# A nanobody against a PqqD family protein

A tryptophan sits on a helix of this Bacteroidales PqqD family protein, among leucines and alanines and close to the edge of a strand. This is the site that a 118-residue nanobody is modelled against.

Target sequence: MVRLDGFLFLKYEIIMRINTKFKLRDIAGETIIVNQGTPEADLTRIISLNTSARLLWNELSDKDFLIEDAAEILMEHYSVSEETAKKDATVWVDALKKCGIISAD

Starting nanobody: QVQLVETGGGLVQPGGSLKLSCAASGSVSDIKAMGWYRQAPGKQRELVATMFGGGITISEDSVKGRFTISRDNAKNTVYLQMNSLKPEDTAVYYCNAESYSDPGKEYWGQGTQVTVSS

Structure prediction before any mutation:
Amino acid sequence: MVRLDGFLFLKYEIIMRINTKFKLRDIAGETIIVNQGTPEADLTRIISLNTSARLLWNELSDKDFLIEDAAEILMEHYSVSEETAKKDATVWVDALKKCGIISAD
Amino acid sequence: QVQLVETGGGLVQPGGSLKLSCAASGSVSDIKAMGWYRQAPGKQRELVATMFGGGITISEDSVKGRFTISRDNAKNTVYLQMNSLKPEDTAVYYCNAESYSDPGKEYWGQGTQVTVSS
Repeated sequence: MVRLDGFLFLKYEIIMRINTKFKLRDIAGETIIVNQGTPEADLTRIISLNTSARLLWNELSDKDFLIEDAAEILMEHYSVSEETAKKDATVWVDALKKCGIISAD
Repeated sequence: QVQLVETGGGLVQPGGSLKLSCAASGSVSDIKAMGWYRQAPGKQRELVATMFGGGITISEDSVKGRFTISRDNAKNTVYLQMNSLKPEDTAVYYCNAESYSDPGKEYWGQGTQVTVSS
């Protein structure tokens, strides 16, 4: 945070984190998210990740991250534009937030 | 606006297979997720499976291993391969799409009947 001419410029960025109670498990050639925190939790849905979605999970687990961090990972591993990477990262985050797997402060 | 057209429903014996197709047209770049819901007589419409951009697939546990969702991005078409069909899979199957730019907005097809009976 930097003060200039008596102005306080507040940059508002949403920091995200994968909830540590969720882990990946490979079952029958699919990568699936499992909840290890409460075995009696109602798990009527199965959430699976393709190769790029798994890459994002593996790179970002155990970290606080921004959308830009996820987009950079995609650009480092794939031939995609920044616009495409940000869109894909945003949808990846939105899907996992909808499922309660990613928290955003 | 987005329009969704389902095909592939029909009558099949228990243990049989069907493949549903749903083609999207219109503002297809606004679609962040496409998938399938079903509604059996006297029951609420329920999620079967949906594919998000970004590589996430969400499916109901009861169909896992029997139903496979896939997508052809060039055709803006989502498929539902249904194997080992059971009488309890009898329902109208609806294609669904979620808007990227307008949160909470969804698009629905007209539905296709799947009947599993001997």

Every structure and binding outcome here is a prediction, with no laboratory measurement behind it. Numbering runs sequentially along each chain rather than following an antibody scheme.

Each design makes one change to the working design, the best nanobody so far, and is compared with it. The changed residue always belongs to the nanobody, and the residues it contacts belong to the target.

## CDR2 and the helical face

Problem: CDR2 residue Gly55 shares a backbone hydrogen bond with target Asn50. Categorise the predicted effect of G55P: affinity-enhancing, affinity-reducing or affinity-neutral.

Solution: Strongly affinity-reducing, as predicted, with no reliable bound arrangement. Proline lacks an amide hydrogen and restricts the backbone, probably disrupting the pairing.

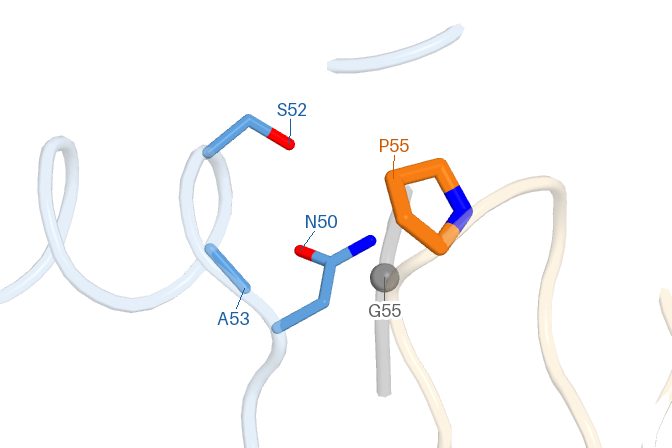
G55P on the earlier pose near Asn50, Ser52 and Ala53, with the old side chain gray, the new one orange and target residues blue. Only one of the repeated predictions is pictured each time, with dashes for its possible hydrogen bonds; a bond that most other predictions lack is treated as absent in the text.

Problem: CDR2 residue Ile56 nestles against Leu49, Trp92, Ala95 and Leu96. Is the I56M variant predicted to bind more strongly?

Solution: No, it is predicted to bind far more weakly, and its placement is uncertain. Methionine is also hydrophobic, so this pocket may need isoleucine's compact, branched shape.

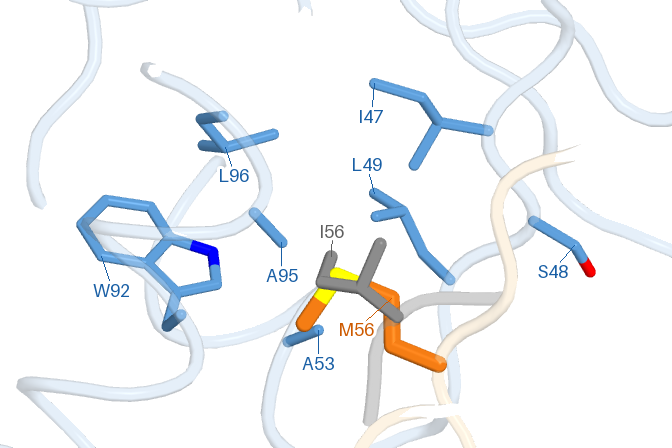
I56M among target Leu49, Trp92, Ala95 and Leu96.

Problem: Ser59, further along CDR2, pairs its backbone with Ile46. Is predicted binding impaired by S59T?

Solution: Not at all; predicted binding is enhanced, and S59T joins the working design. The hydrogen bond is unchanged, but threonine favours extended strands and may steady the pairing.

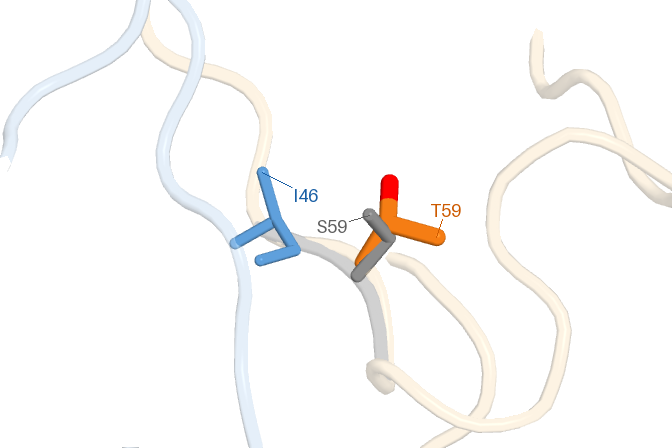
S59T beside target Ile46.

Problem: CDR3 residue Tyr100 rests against Lys87, Thr90 and Val91. Can I order Y100F without expecting to lose binding?

Solution: Yes, binding is predicted to improve, and Y100F is carried forward. The ring keeps the same neighbours. Tyrosine's hydroxyl has no evident target partner, so removing it may make burial easier.

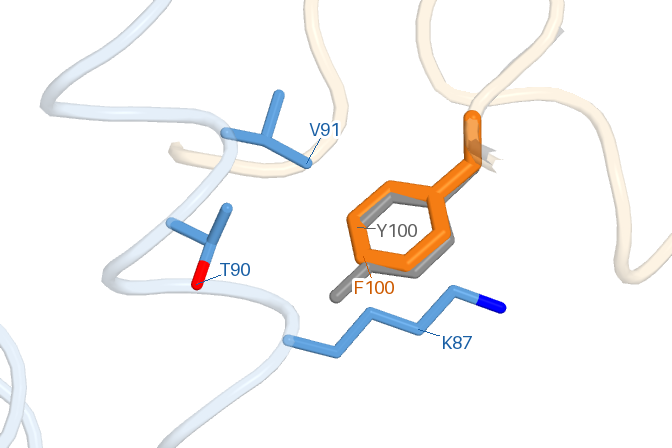
Y100F against target Lys87, Thr90 and Val91.

Problem: CDR2 residue Thr57 pairs its backbone with Ser48. What verdict would you predict for T57Q?

Solution: Neutral; predicted binding is flat, so Thr57 stays. Glutamine keeps the backbone bond, suggesting that the side chain matters little here.

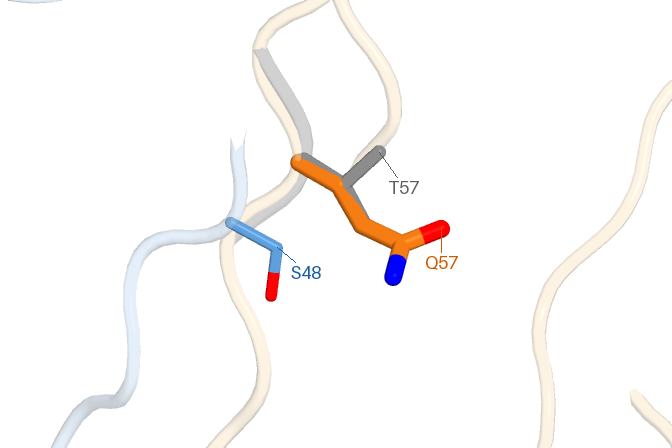
T57Q beside target Ser48.

## The strand edge and its polar neighbours

Problem: Gly55 offers Asn50 only its backbone. Report the expected binding outcome of G55D relative to the working design.

Solution: Binding is expected to be impaired, and Gly55 stays. Aspartate keeps the backbone bond and adds hydrogen bonds to Asn50 and Ser52, while nanobody Lys32 shifts from target Val91 to Asp94. Placing a negative charge near target Asp88 may cost more than those bonds repay.

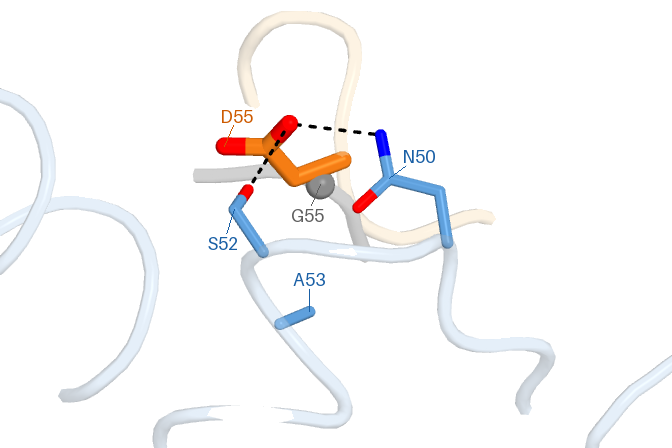
G55D near target Asn50, Ser52 and Ala53.

Problem: CDR3 residue Glu98 forms a salt bridge with target Lys98. Categorise the predicted effect of E98N.

Solution: Sharply affinity-reducing in the prediction, which finds no dependable complex. Asparagine is shorter and uncharged, so the lost salt bridge is the likely cause.

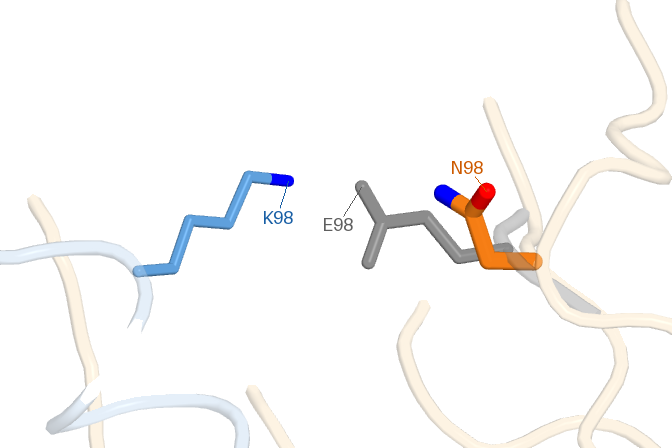
E98N on the earlier pose, near target Lys98.

Problem: Thr59 now supplies the backbone bond to Ile46. Is the T59M variant predicted to bind more strongly?

Solution: No, predicted binding is comparable, and Thr59 stays. The bond persists, and nanobody Glu60 gains a salt bridge to target Arg45 without evident benefit. Methionine probably also sits comfortably in a strand.

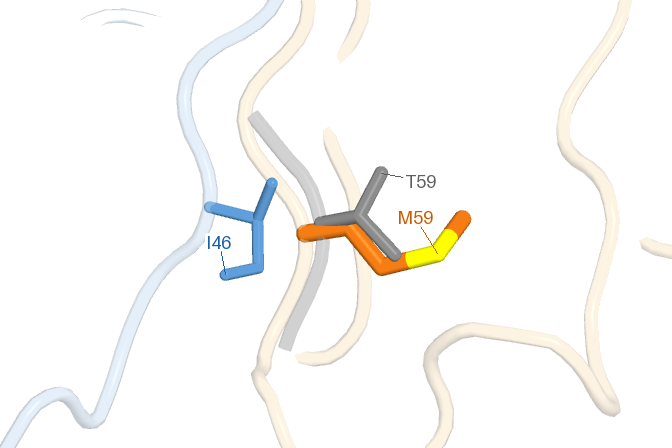
T59M beside target Ile46.

Problem: Is predicted binding impaired by T59S, which restores serine at the backbone pairing with Ile46?

Solution: Yes, predicted binding is impaired, although the bond survives and nanobody Ile58 gains contact with target Ile47. Threonine stays, its advantage over serine holding with Phe100 present.

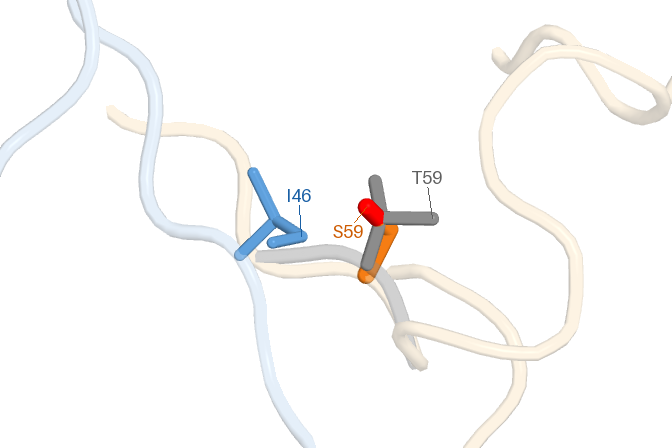
T59S beside target Ile46.

Problem: Can I order G55Y, which puts a ring on the glycine paired with Asn50, without expecting to lose binding?

Solution: Yes, binding is predicted to hold steady, though without a gain Gly55 stays. Tyrosine keeps the backbone bond, meets Ser52 and Val91, and hydrogen-bonds to Asp88. Losses elsewhere may offset this: nanobody Lys32 leaves target Val91, and nanobody Ile56 leaves target Leu49.

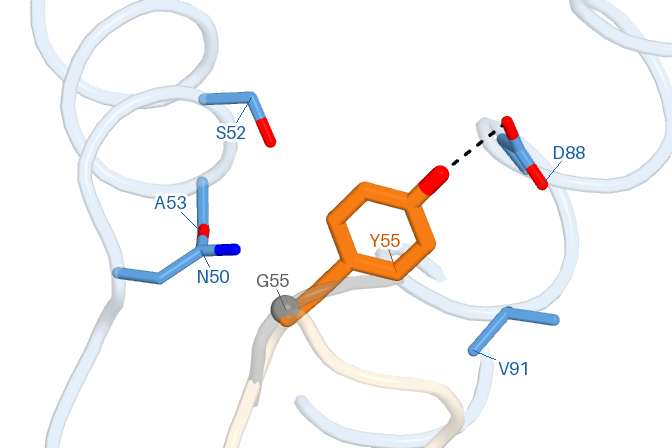
G55Y near target Asn50, Ser52, Asp88 and Val91.

## The CDR2 turn and adjoining strand

Problem: CDR2 residue Gly54 only grazes Ala53, Asp88 and Trp92. What verdict would you predict for G54M?

Solution: Very unfavourable; predicted binding falls steeply. Methionine reaches Ser52, Ala53, Asp88 and Val91, and its backbone bonds to Asn50. However, nanobody Gly55 loses its pairing with Asn50, and nanobody Ser29 its bond to target Lys87. The turn probably needs glycine's flexibility to seat the loop.

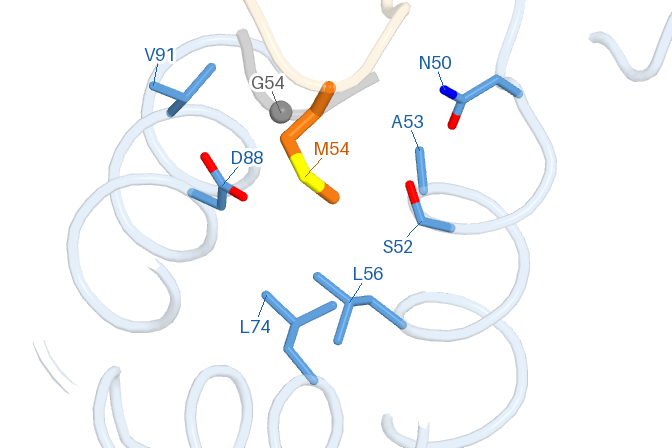
G54M near target Asn50, Ser52, Ala53, Asp88 and Val91.

Problem: Ile56 occupies the pocket of Leu49, Trp92, Ala95 and Leu96. Report the expected binding outcome of I56A.

Solution: Binding is expected to be severely impaired, and no convincing complex emerges. Alanine's lone methyl group probably leaves the pocket underfilled.

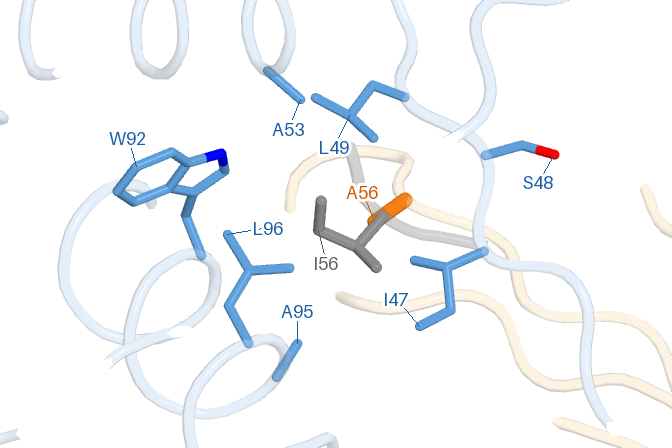
I56A on the earlier pose, among target Leu49, Trp92, Ala95 and Leu96.

Problem: Thr59 meets Ile46 backbone to backbone. Categorise the predicted effect of T59N.

Solution: It is predicted to be affinity-reducing, so Thr59 stays. The bond remains, and nanobody Ile58 gains contact with target Ile47. Asparagine, like serine, favours strands less than threonine or methionine does, which could explain the pattern.

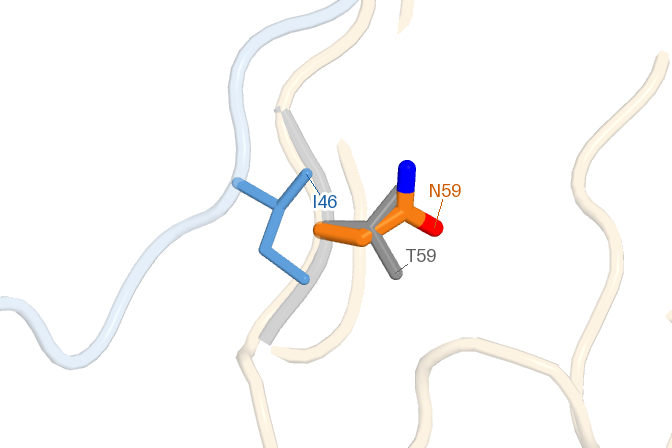
T59N beside target Ile46.

Problem: Gly55 still touches Asn50 through its backbone alone. Is the G55M variant predicted to bind more strongly?

Solution: Yes, it is predicted to bind more strongly, and G55M enters the working design. Methionine keeps the backbone bond and lies across Ser52, Ala53, Asp88, Val91 and Trp92. Nanobody Phe52 trades target Val91 for Lys98, nanobody Lys32 reaches target Asp94, and nanobody Ile56 leaves target Leu49. A flexible, uncharged chain seems to suit this hollow better than a carboxylate or rigid ring, and only methionine reaches Trp92.

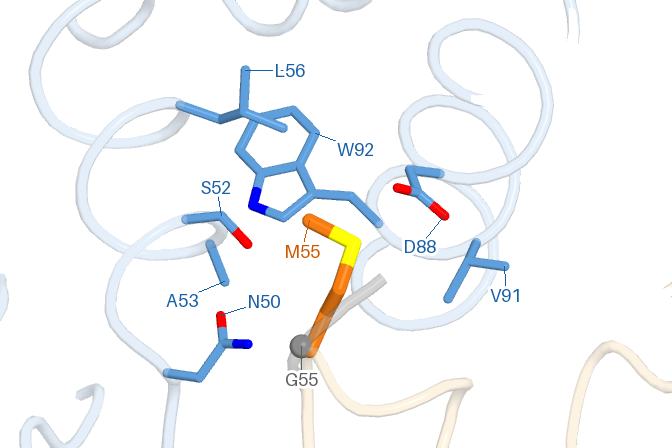
G55M near target Asn50, Ser52, Ala53, Asp88, Val91 and Trp92.

## Between the strand and the helix

Problem: CDR2 residue Ile58 lies against Arg45, Ile47 and Cys99. Is predicted binding impaired by I58Y?

Solution: Yes, predicted binding is impaired, and Ile58 stays. Tyrosine hydrogen-bonds to the Ala95 backbone but loses Cys99. Nanobody Lys32 and Met55 also leave target Asp94 and Val91 respectively, suggesting that the ring nudges the interface out of place.

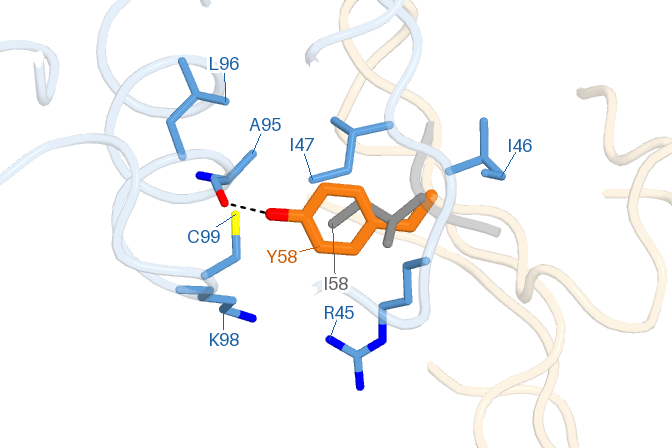
I58Y near target Arg45, Ile47, Ala95 and Cys99.

Problem: CDR3 residue Glu106 only brushes target Lys98. Can I order E106T without expecting to lose binding?

Solution: Yes, predicted binding holds steady, and Glu106 stays. Threonine makes no lasting contact, so the position seems peripheral. The same Lys32 and Met55 contacts lapse as with I58Y, so their loss alone probably does not explain that design's decline.

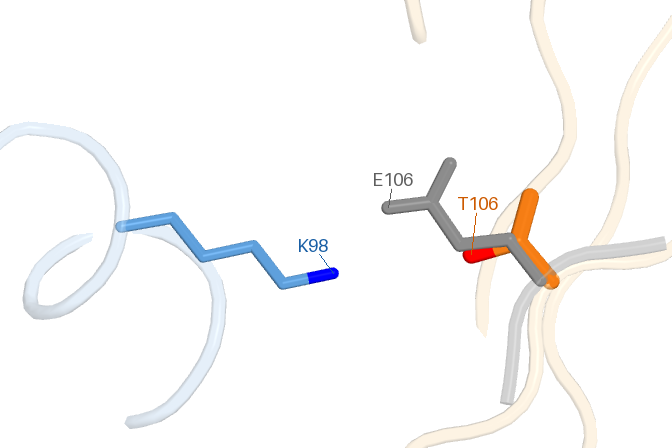
E106T near target Lys98.

Problem: Thr57 still pairs with the Ser48 backbone. What verdict would you predict for T57F?

Solution: Neutral; predicted binding is level, and Thr57 stays. Phenylalanine, like glutamine, keeps the bond and adds no contact, probably because the side chain points away from the interface.

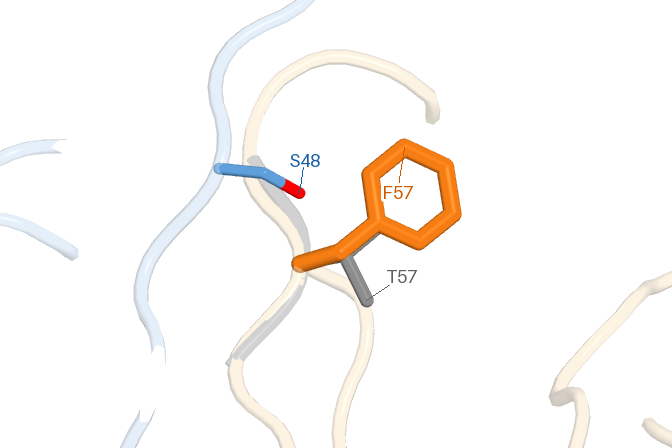
T57F beside target Ser48.

Problem: Ile56 now contacts Trp92, Ala95 and Leu96. Report the expected binding outcome of I56W.

Solution: Binding is expected to be greatly impaired, with no trustworthy placement on the target. The double ring is probably too large for the pocket.

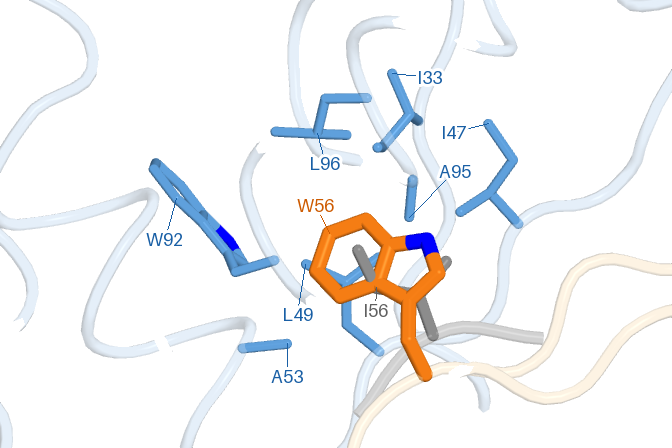
I56W among target Leu49, Trp92, Ala95 and Leu96.

Problem: I56F puts a single ring where isoleucine meets Trp92, Ala95 and Leu96. Categorise its predicted effect.

Solution: Affinity-reducing by prediction, though less drastically than the other replacements here, and Ile56 stays. Phenylalanine keeps those neighbours and adds Ile47, Leu49 and Ala53, while nanobody Lys32 leaves target Asp94. The wider contact may reflect crowding rather than fit.

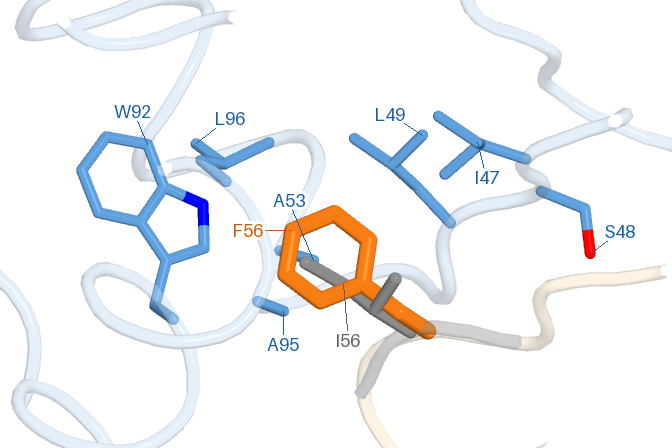
I56F among target Ile47, Leu49, Ala53, Trp92, Ala95 and Leu96.

## The whole interface

The best design carries G55M, S59T and Y100F, and is predicted to bind far better than the starting nanobody, with a confidently modelled interface.

Final nanobody: QVQLVETGGGLVQPGGSLKLSCAASGSVSDIKAMGWYRQAPGKQRELVATMFGGMITITEDSVKGRFTISRDNAKNTVYLQMNSLKPEDTAVYYCNAESFSDPGKEYWGQGTQVTVSS

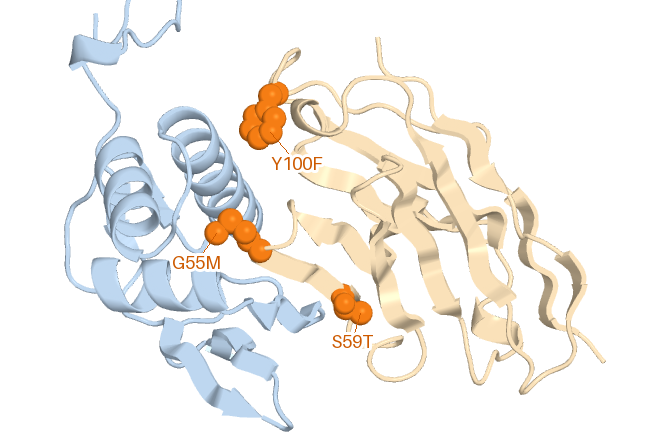
The final complex, with the target pale blue, the nanobody pale orange and the changed side chains as orange spheres.

The predictions favour a CDR2 strand whose positions 55, 57 and 59 pair their backbones with target Asn50, Ser48 and Ile46. Position 57 tolerates varied side chains, while 59 does best with threonine or methionine. Isoleucine is preferred at 56, against target Trp92, and at 58, against target Ile47 and Cys99. Glycine suits position 54, and flexible, nonpolar methionine suits 55. In CDR3, the predictions favour glutamate at 98 opposite the target's lysine, and phenylalanine at 100 against target Val91.

They disfavour proline or aspartate at 55, bulk at 54, any tested replacement at 56, tyrosine at 58, serine or asparagine at 59, and loss of the charge at 98. Extra contacts appear to help only when the strand pairing and pocket fit survive.